Design review of a minibinder against a Vibrio phage gp6-like head-tail connector protein

The target is a phage gp6-like head-tail connector protein from Vibrio.

Target sequence: MLDLVKVKNQCSIDDDITEHDQQLTLYLSAAKRAVENYLNRPVYWTQEEVPQDPELVPENAFVAREDTELAVLLLIGHWFAHREAVTENSVKTLPLGVSFLLDFDRDINL

Starting binder sequence: HSPRERRRELRRELLELVAELRKRMVELVRAIEANPAIGEEEARRIIEEFKRGMYAAVRAGQARIEAVN

Co-folded model of the target and the binder:
Amino acid sequence: MLDLVKVKNQCSIDDDITEHDQQLTLYLSAAKRAVENYLNRPVYWTQEEVPQDPELVPENAFVAREDTELAVLLLIGHWFAHREAVTENSVKTLPLGVSFLLDFDRDINL
Amino acid sequence: HSPRERRRELRRELLELVAELRKRMVELVRAIEANPAIGEEEARRIIEEFKRGMYAAVRAGQARIEAVN
């Protein structure tokens, strides 16, 4: 499960340092949106987010896994290390490791 | 075993292969990230080589399922 503890670990920030919490929370939200846009599928980030009524679940819905979460963490780490603003171009130019992890779920649906 | 049972068995095997490949993908990305001696161009080459092998293995598994009958 993605949380601020994992994000801080990815960025090499100790848990008790809260100086960047607002920025990292924004990055986490933006990274999730970037992954959703790249996959071009509705994404549930936890099993609890999936509606109990199956009629409310989109046919091509995707439930995030460990590799999806790693892609999000890599994005955040990349942005934090480079202090980049999130833009439309940032979404289109995903880092190599991120696209590698995500392309499998775009190309191979079982 | 019936064709339906054979296809179901092969699909189960393919899903297990995919799960193993996903674990290896994560391990590969983490290993590349952890090794500063691996530059971007070398990382791209390593990833592309793994990716080609991965897709070939998955497509071979899919073809085995389609060949049942």

All structures and shifts in binding described here are a computational model's predictions, not experimental observations.

Candidate 1. Leu14→Met changes a residue on the binder's first helix that only grazes target Leu110. The calculation disfavors it. The variant cannot be placed on the target with confidence, and so marginal an original contact does little to explain the result.

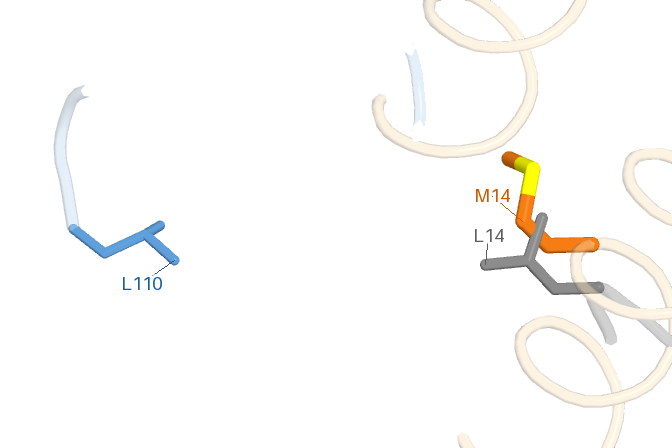
Leu14→Met beside target Leu110, with the old side chain in gray, the new one in orange and the target in blue. Only one of the repeated predictions is pictured each time, with dashes for its possible hydrogen bonds; the text goes by what most predictions agree on, which may be fewer bonds.

Candidate 2. Val26→Phe puts an aromatic ring on the first helix, where valine rests against target Asp67 and Leu70. The modelled interaction gets weaker, and no reliable binding arrangement emerges. The ring is probably too bulky for the space against this target helix.

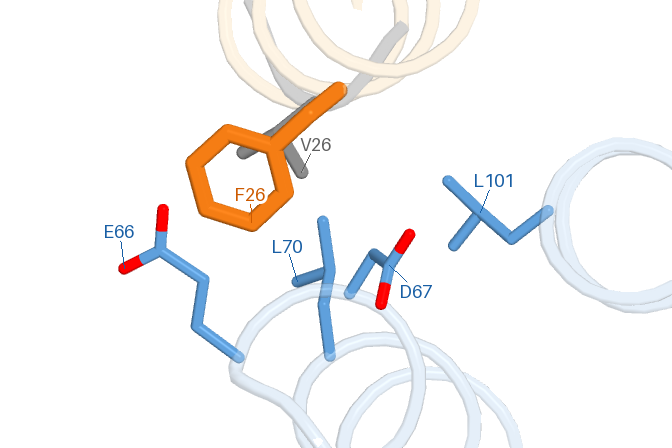
Val26→Phe with target Glu66, Asp67, Leu70 and Leu101.

Candidate 3. Gln62→Thr shortens a polar side chain on the second helix that makes glancing contact with target Leu110. By the score, it is inferior to the starting design. Its position on the target is uncertain, so contacts offer no explanation, though threonine's branching next to the backbone generally suits a helix less well than glutamine does.

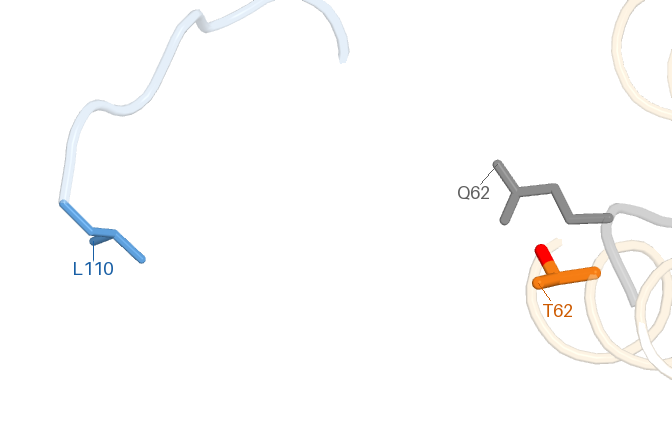
Gln62→Thr with target Leu110.

Candidate 4. Leu28→Asp replaces a first-helix leucine that lies against target Phe100. This change is expected to reduce affinity, and the model finds no convincing complex. A short, charged side chain would cover the aromatic ring poorly and be costly to remove from water.

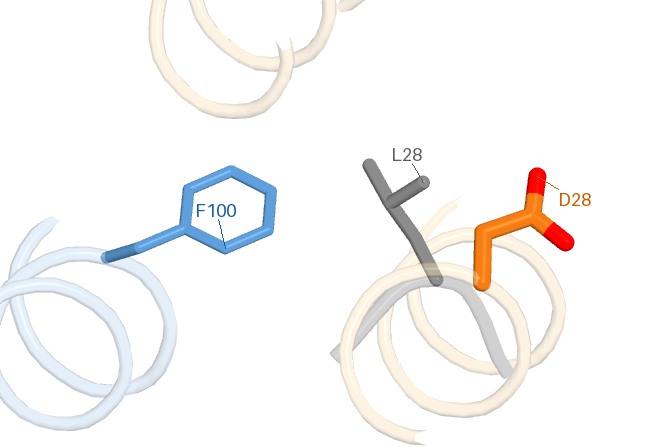
Leu28→Asp laid onto the earlier design's pose, with target Phe100.

Candidate 5. Arg11→Met removes a positive charge from the first helix, where arginine brushes Leu110, the last residue of the target chain. The candidate is disfavored by the calculation and has no dependable placement. A polar or charged group may be useful near that chain end, although the faint starting contact cannot establish this.

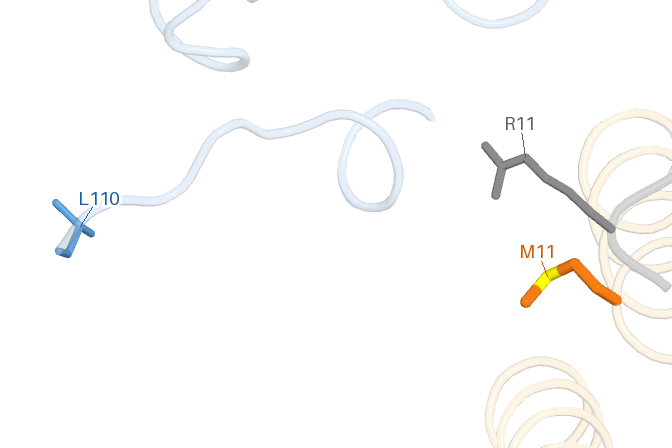
Arg11→Met with target Leu110.

Candidate 6. Leu14→Ile + Lys51→Pro alters both helices: binder Leu14 skims target Leu110, while binder Lys51 leans on target Phe100. The pair is inferior by the score, with the binding geometry unresolved. Proline is the likelier cause, since it lacks the backbone hydrogen-bond donor a helix needs, but neither change is tested alone.

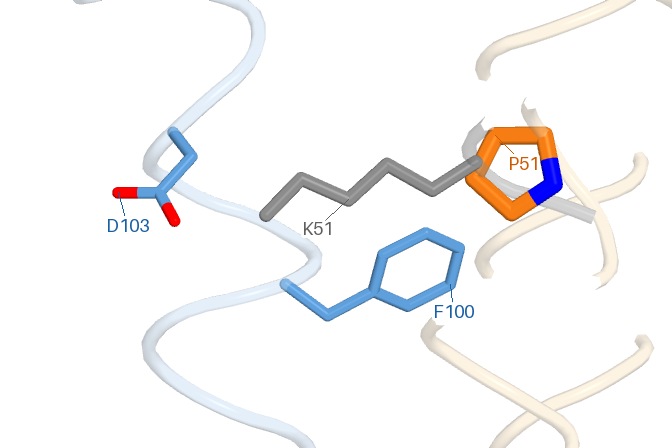
Lys51→Pro laid onto the earlier design's pose, with target Phe100 and Asp103.

Candidate 7. Arg30→Pro + Arg59→Tyr replaces a first-helix arginine that sits against target Leu70 and a second-helix arginine that just reaches target Ile108. The modelled interaction weakens, and the new contacts cannot be read reliably. Proline may distort the first helix, though the tyrosine could also contribute.

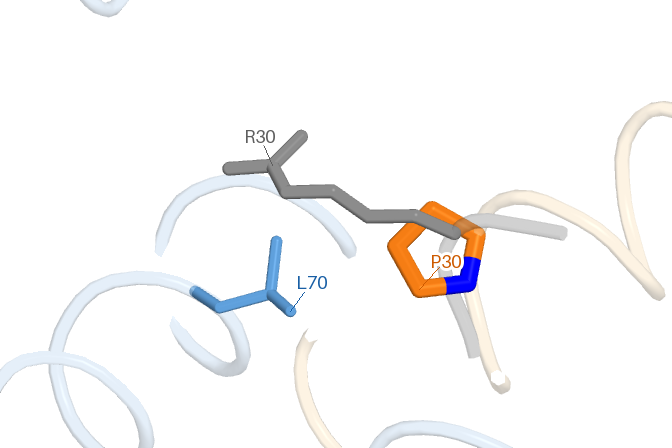
Arg30→Pro laid onto the earlier design's pose, with target Leu70.

Candidate 8. Leu28→Arg puts a long, positive side chain in place of the leucine beside target Phe100. The calculation disfavors it and settles on no trustworthy arrangement. Since both an acid and a base fare worse here, the position appears to need a nonpolar side chain against the ring.

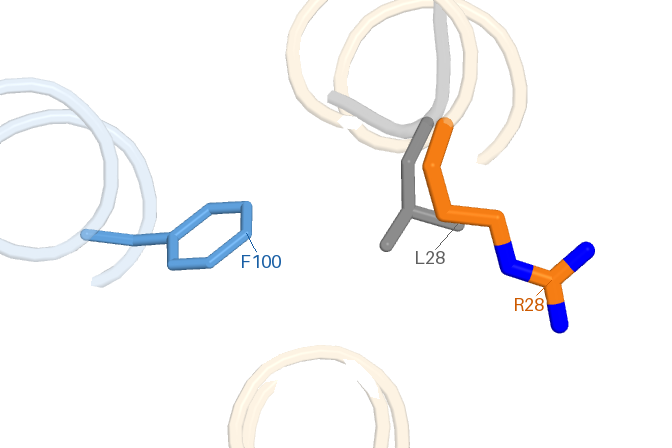
Leu28→Arg laid onto the earlier design's pose, with target Phe100.

Candidate 9. Tyr55→Arg + Val58→Ser changes two second-helix residues that both contact target Phe104 and Ile108; the tyrosine also touches and hydrogen-bonds to target Asp107. Together they are expected to reduce affinity. No clear binding mode is found. Stripping aromatic and aliphatic surface from this hydrophobic patch is a plausible reason, but each change's share is unknown.

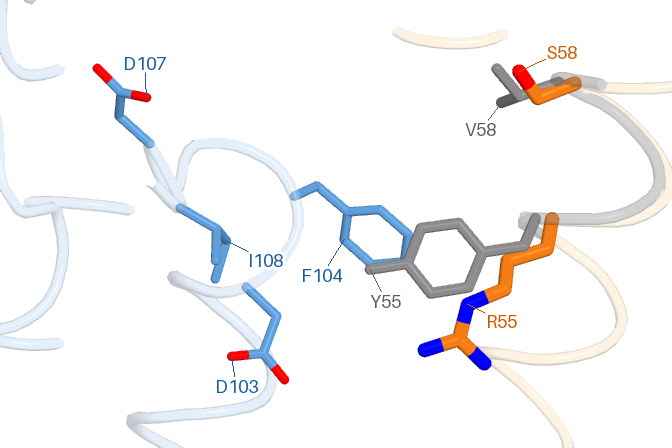
Tyr55→Arg + Val58→Ser with target Asp103, Phe104, Asp107 and Ile108.

Candidate 10. Arg30→Leu, still made on the starting design, swaps the arginine against target Leu70 for a compact nonpolar residue. The calculation favors it, and it becomes the best design so far. Binder Leu30 keeps the Leu70 contact, probably giving it a better hydrophobic partner while, unlike proline, supporting the helix. The gain comes even though binder Leu15, Met25 and Val58 lose their contacts with target Leu110, Phe104 and Ile108, respectively.

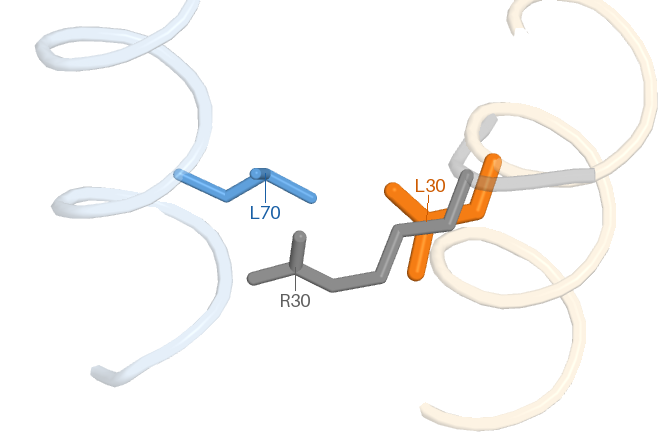
Arg30→Leu with target Leu70.

Candidate 11. Val26→Ile + Ala43→Glu enlarges the valine against target Asp67 and Leu70, along with a second-helix alanine that scarcely reaches target Leu96. The modelled interaction gets stronger, and both changes are carried forward with Leu30. Binder Ile26 keeps valine's partners and adds target Glu66, while binder Glu43 now rests on Leu96, presumably through the nonpolar stretch of its side chain. Isoleucine may fill space that cannot hold phenylalanine, but the gain belongs to the pair.

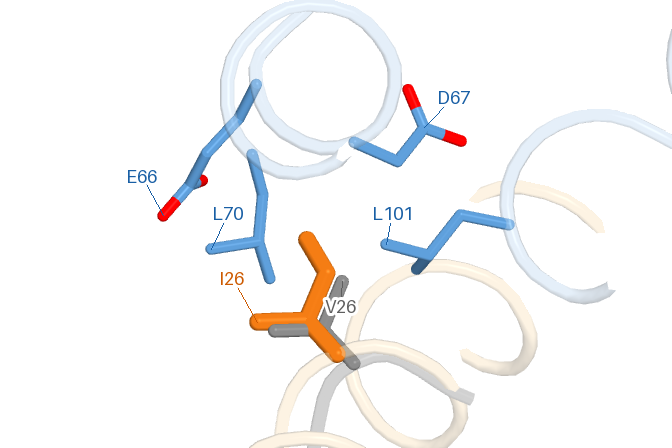
Val26→Ile with target Glu66, Asp67, Leu70 and Leu101.

Candidate 12. Glu33→His changes a first-helix glutamate that hydrogen-bonds to target Gln10 in the starting design but lies against target Leu74 in the best design so far. The score is essentially unchanged, and glutamate stays. Histidine touches the same leucine, which suggests that this contact does not depend on a negative charge.

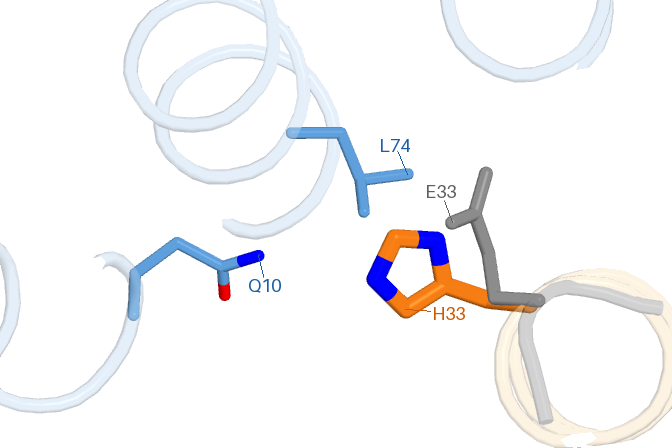
Glu33→His with target Gln10 and Leu74.

Candidate 13. Arg22→Ile + Met25→Gln alters adjacent turns of the first helix. Binder Arg22 forms salt bridges with target Asp67 and Asp105 and lies on Phe104, close to the like charge of target Arg65; binder Met25 contacts target Asp67, Phe100 and Leu101. The candidate is far inferior by the score and cannot be positioned with any certainty. Isoleucine cannot form the salt bridges, and glutamine brings a polar amide to a largely hydrophobic patch, so either or both could be responsible.

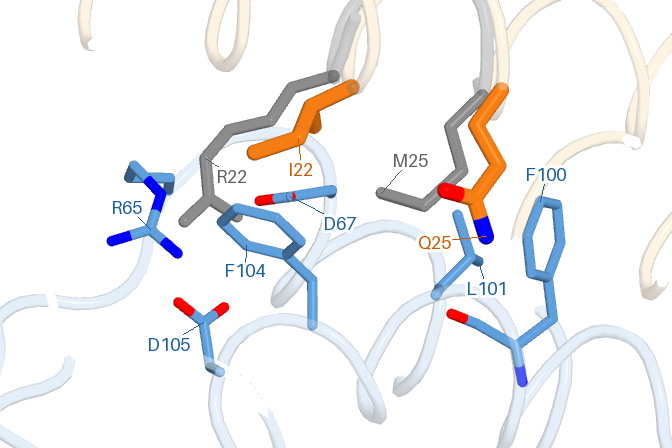
Arg22→Ile + Met25→Gln laid onto the earlier design's pose, with target Arg65, Asp67, Phe100, Leu101, Phe104 and Asp105.

Candidate 14. Lys51→Tyr replaces a second-helix lysine that, in the best design so far, lies along target Phe100 and Asp103 and forms a salt bridge with the latter. The modelled interaction gets much weaker, leaving no credible bound arrangement. Lysine seems to suit this spot by offering a flexible hydrocarbon stem to the ring and a positive tip to the acid, a combination neither tyrosine nor proline supplies.

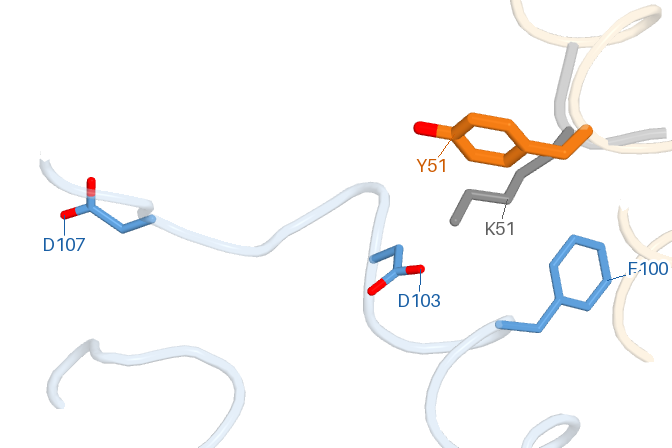
Lys51→Tyr with target Phe100, Asp103 and Asp107.

Candidate 15. Arg11→Thr shortens the first-helix arginine, which at this stage hydrogen-bonds to the backbone of target Leu110. The calculation strongly disfavors it. Threonine makes no consistent contact with the target, and binder Val18, Met25 and Glu43 lose their contacts with target Leu110, Asp67 and Leu96, respectively. Taken with the methionine result, this suggests the position needs both reach and a hydrogen-bond donor, perhaps to steady the binder's overall seating.

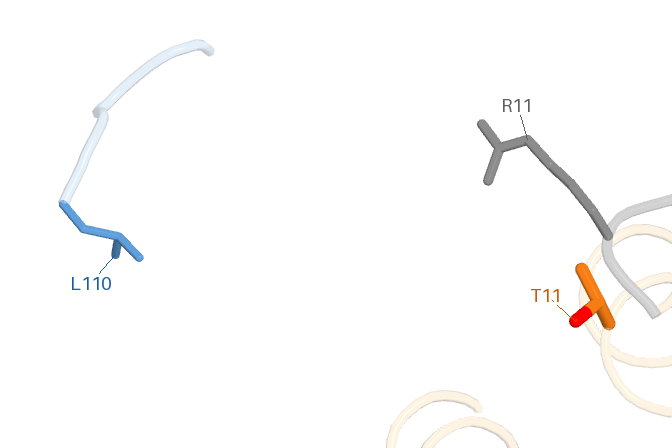
Arg11→Thr with target Leu110.

Candidate 16. Arg22→Glu + Glu33→Pro reverses the charge that pairs with target Asp67 and Asp105, and puts proline where glutamate meets target Leu74. The combination is expected to reduce affinity sharply, and its geometry on the target is undetermined. The two aspartates would likely repel a glutamate, while proline may disturb the first helix; the effects cannot be separated.

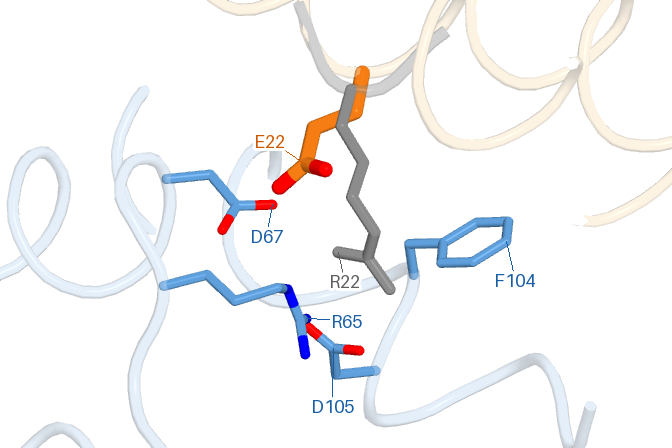
Arg22→Glu laid onto the earlier design's pose, with target Arg65, Asp67, Phe104 and Asp105.

Candidate 17. Ile47→Tyr introduces an aromatic ring on the second helix, where isoleucine contacts target Leu96 and Phe100. It is superior by the score and is kept. Tyrosine retains both partners and adds target Gly97, while binder Met25 loses its contact with target Asp67. Because glycine has no side chain, it probably leaves a hollow that the larger, flat ring can cover.

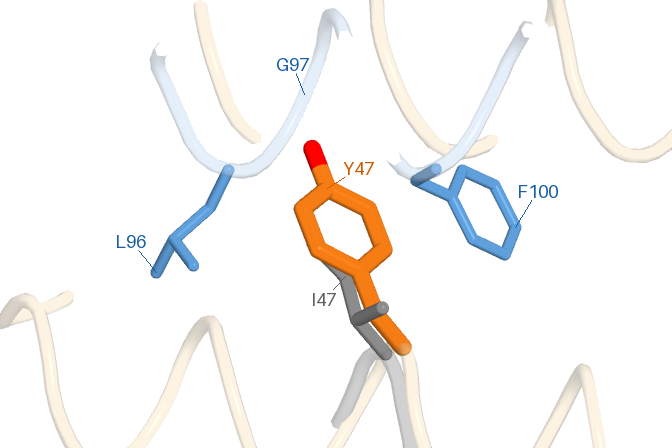
Ile47→Tyr with target Leu96, Gly97 and Phe100.

The best design overall is candidate 17, which carries Val26→Ile + Arg30→Leu + Ala43→Glu + Ile47→Tyr. It is far superior to the starting design by the score, and its interface is predicted with confidence.

Final binder sequence: HSPRERRRELRRELLELVAELRKRMIELVLAIEANPAIGEEEERRIYEEFKRGMYAAVRAGQARIEAVN

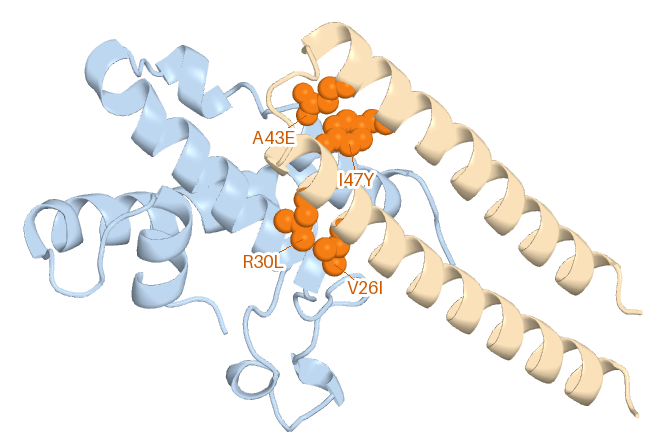
The final complex, with the target in pale blue, the binder in pale orange and the side chains that differ from the start as orange spheres.

The predictions favor a binder whose two helices cover the target's hydrophobic surface at Leu70, Leu96, Phe100, Leu101, Phe104 and Ile108. On the binder, that means leucine at position 28 against Phe100, leucine at 30 against Leu70, a medium-sized aliphatic residue at 26, and tyrosine at 47 over Leu96, Gly97 and Phe100. Binder Ile26 and Glu43 are supported only as a pair, as is keeping Tyr55 and Val58 against target Phe104. Binder Val18, Met25, Val29, Phe50 and Met54 complete the modelled nonpolar face, though none is tested alone.

Around that face, the predictions favor long, positive binder side chains: Arg22 between target Asp67 and Asp105, although it is only ever changed alongside another residue, and Lys51 beside target Asp103. Binder Arg11 is also worth keeping, even though its hydrogen bond is not among the final design's contacts. Position 33 accepts histidine about as well as glutamate. The calculations argue against charge at 28, phenylalanine at 26, methionine at 14, threonine at 62 and loss of the salt bridges, and they disfavor every combination tried that puts proline in a helix.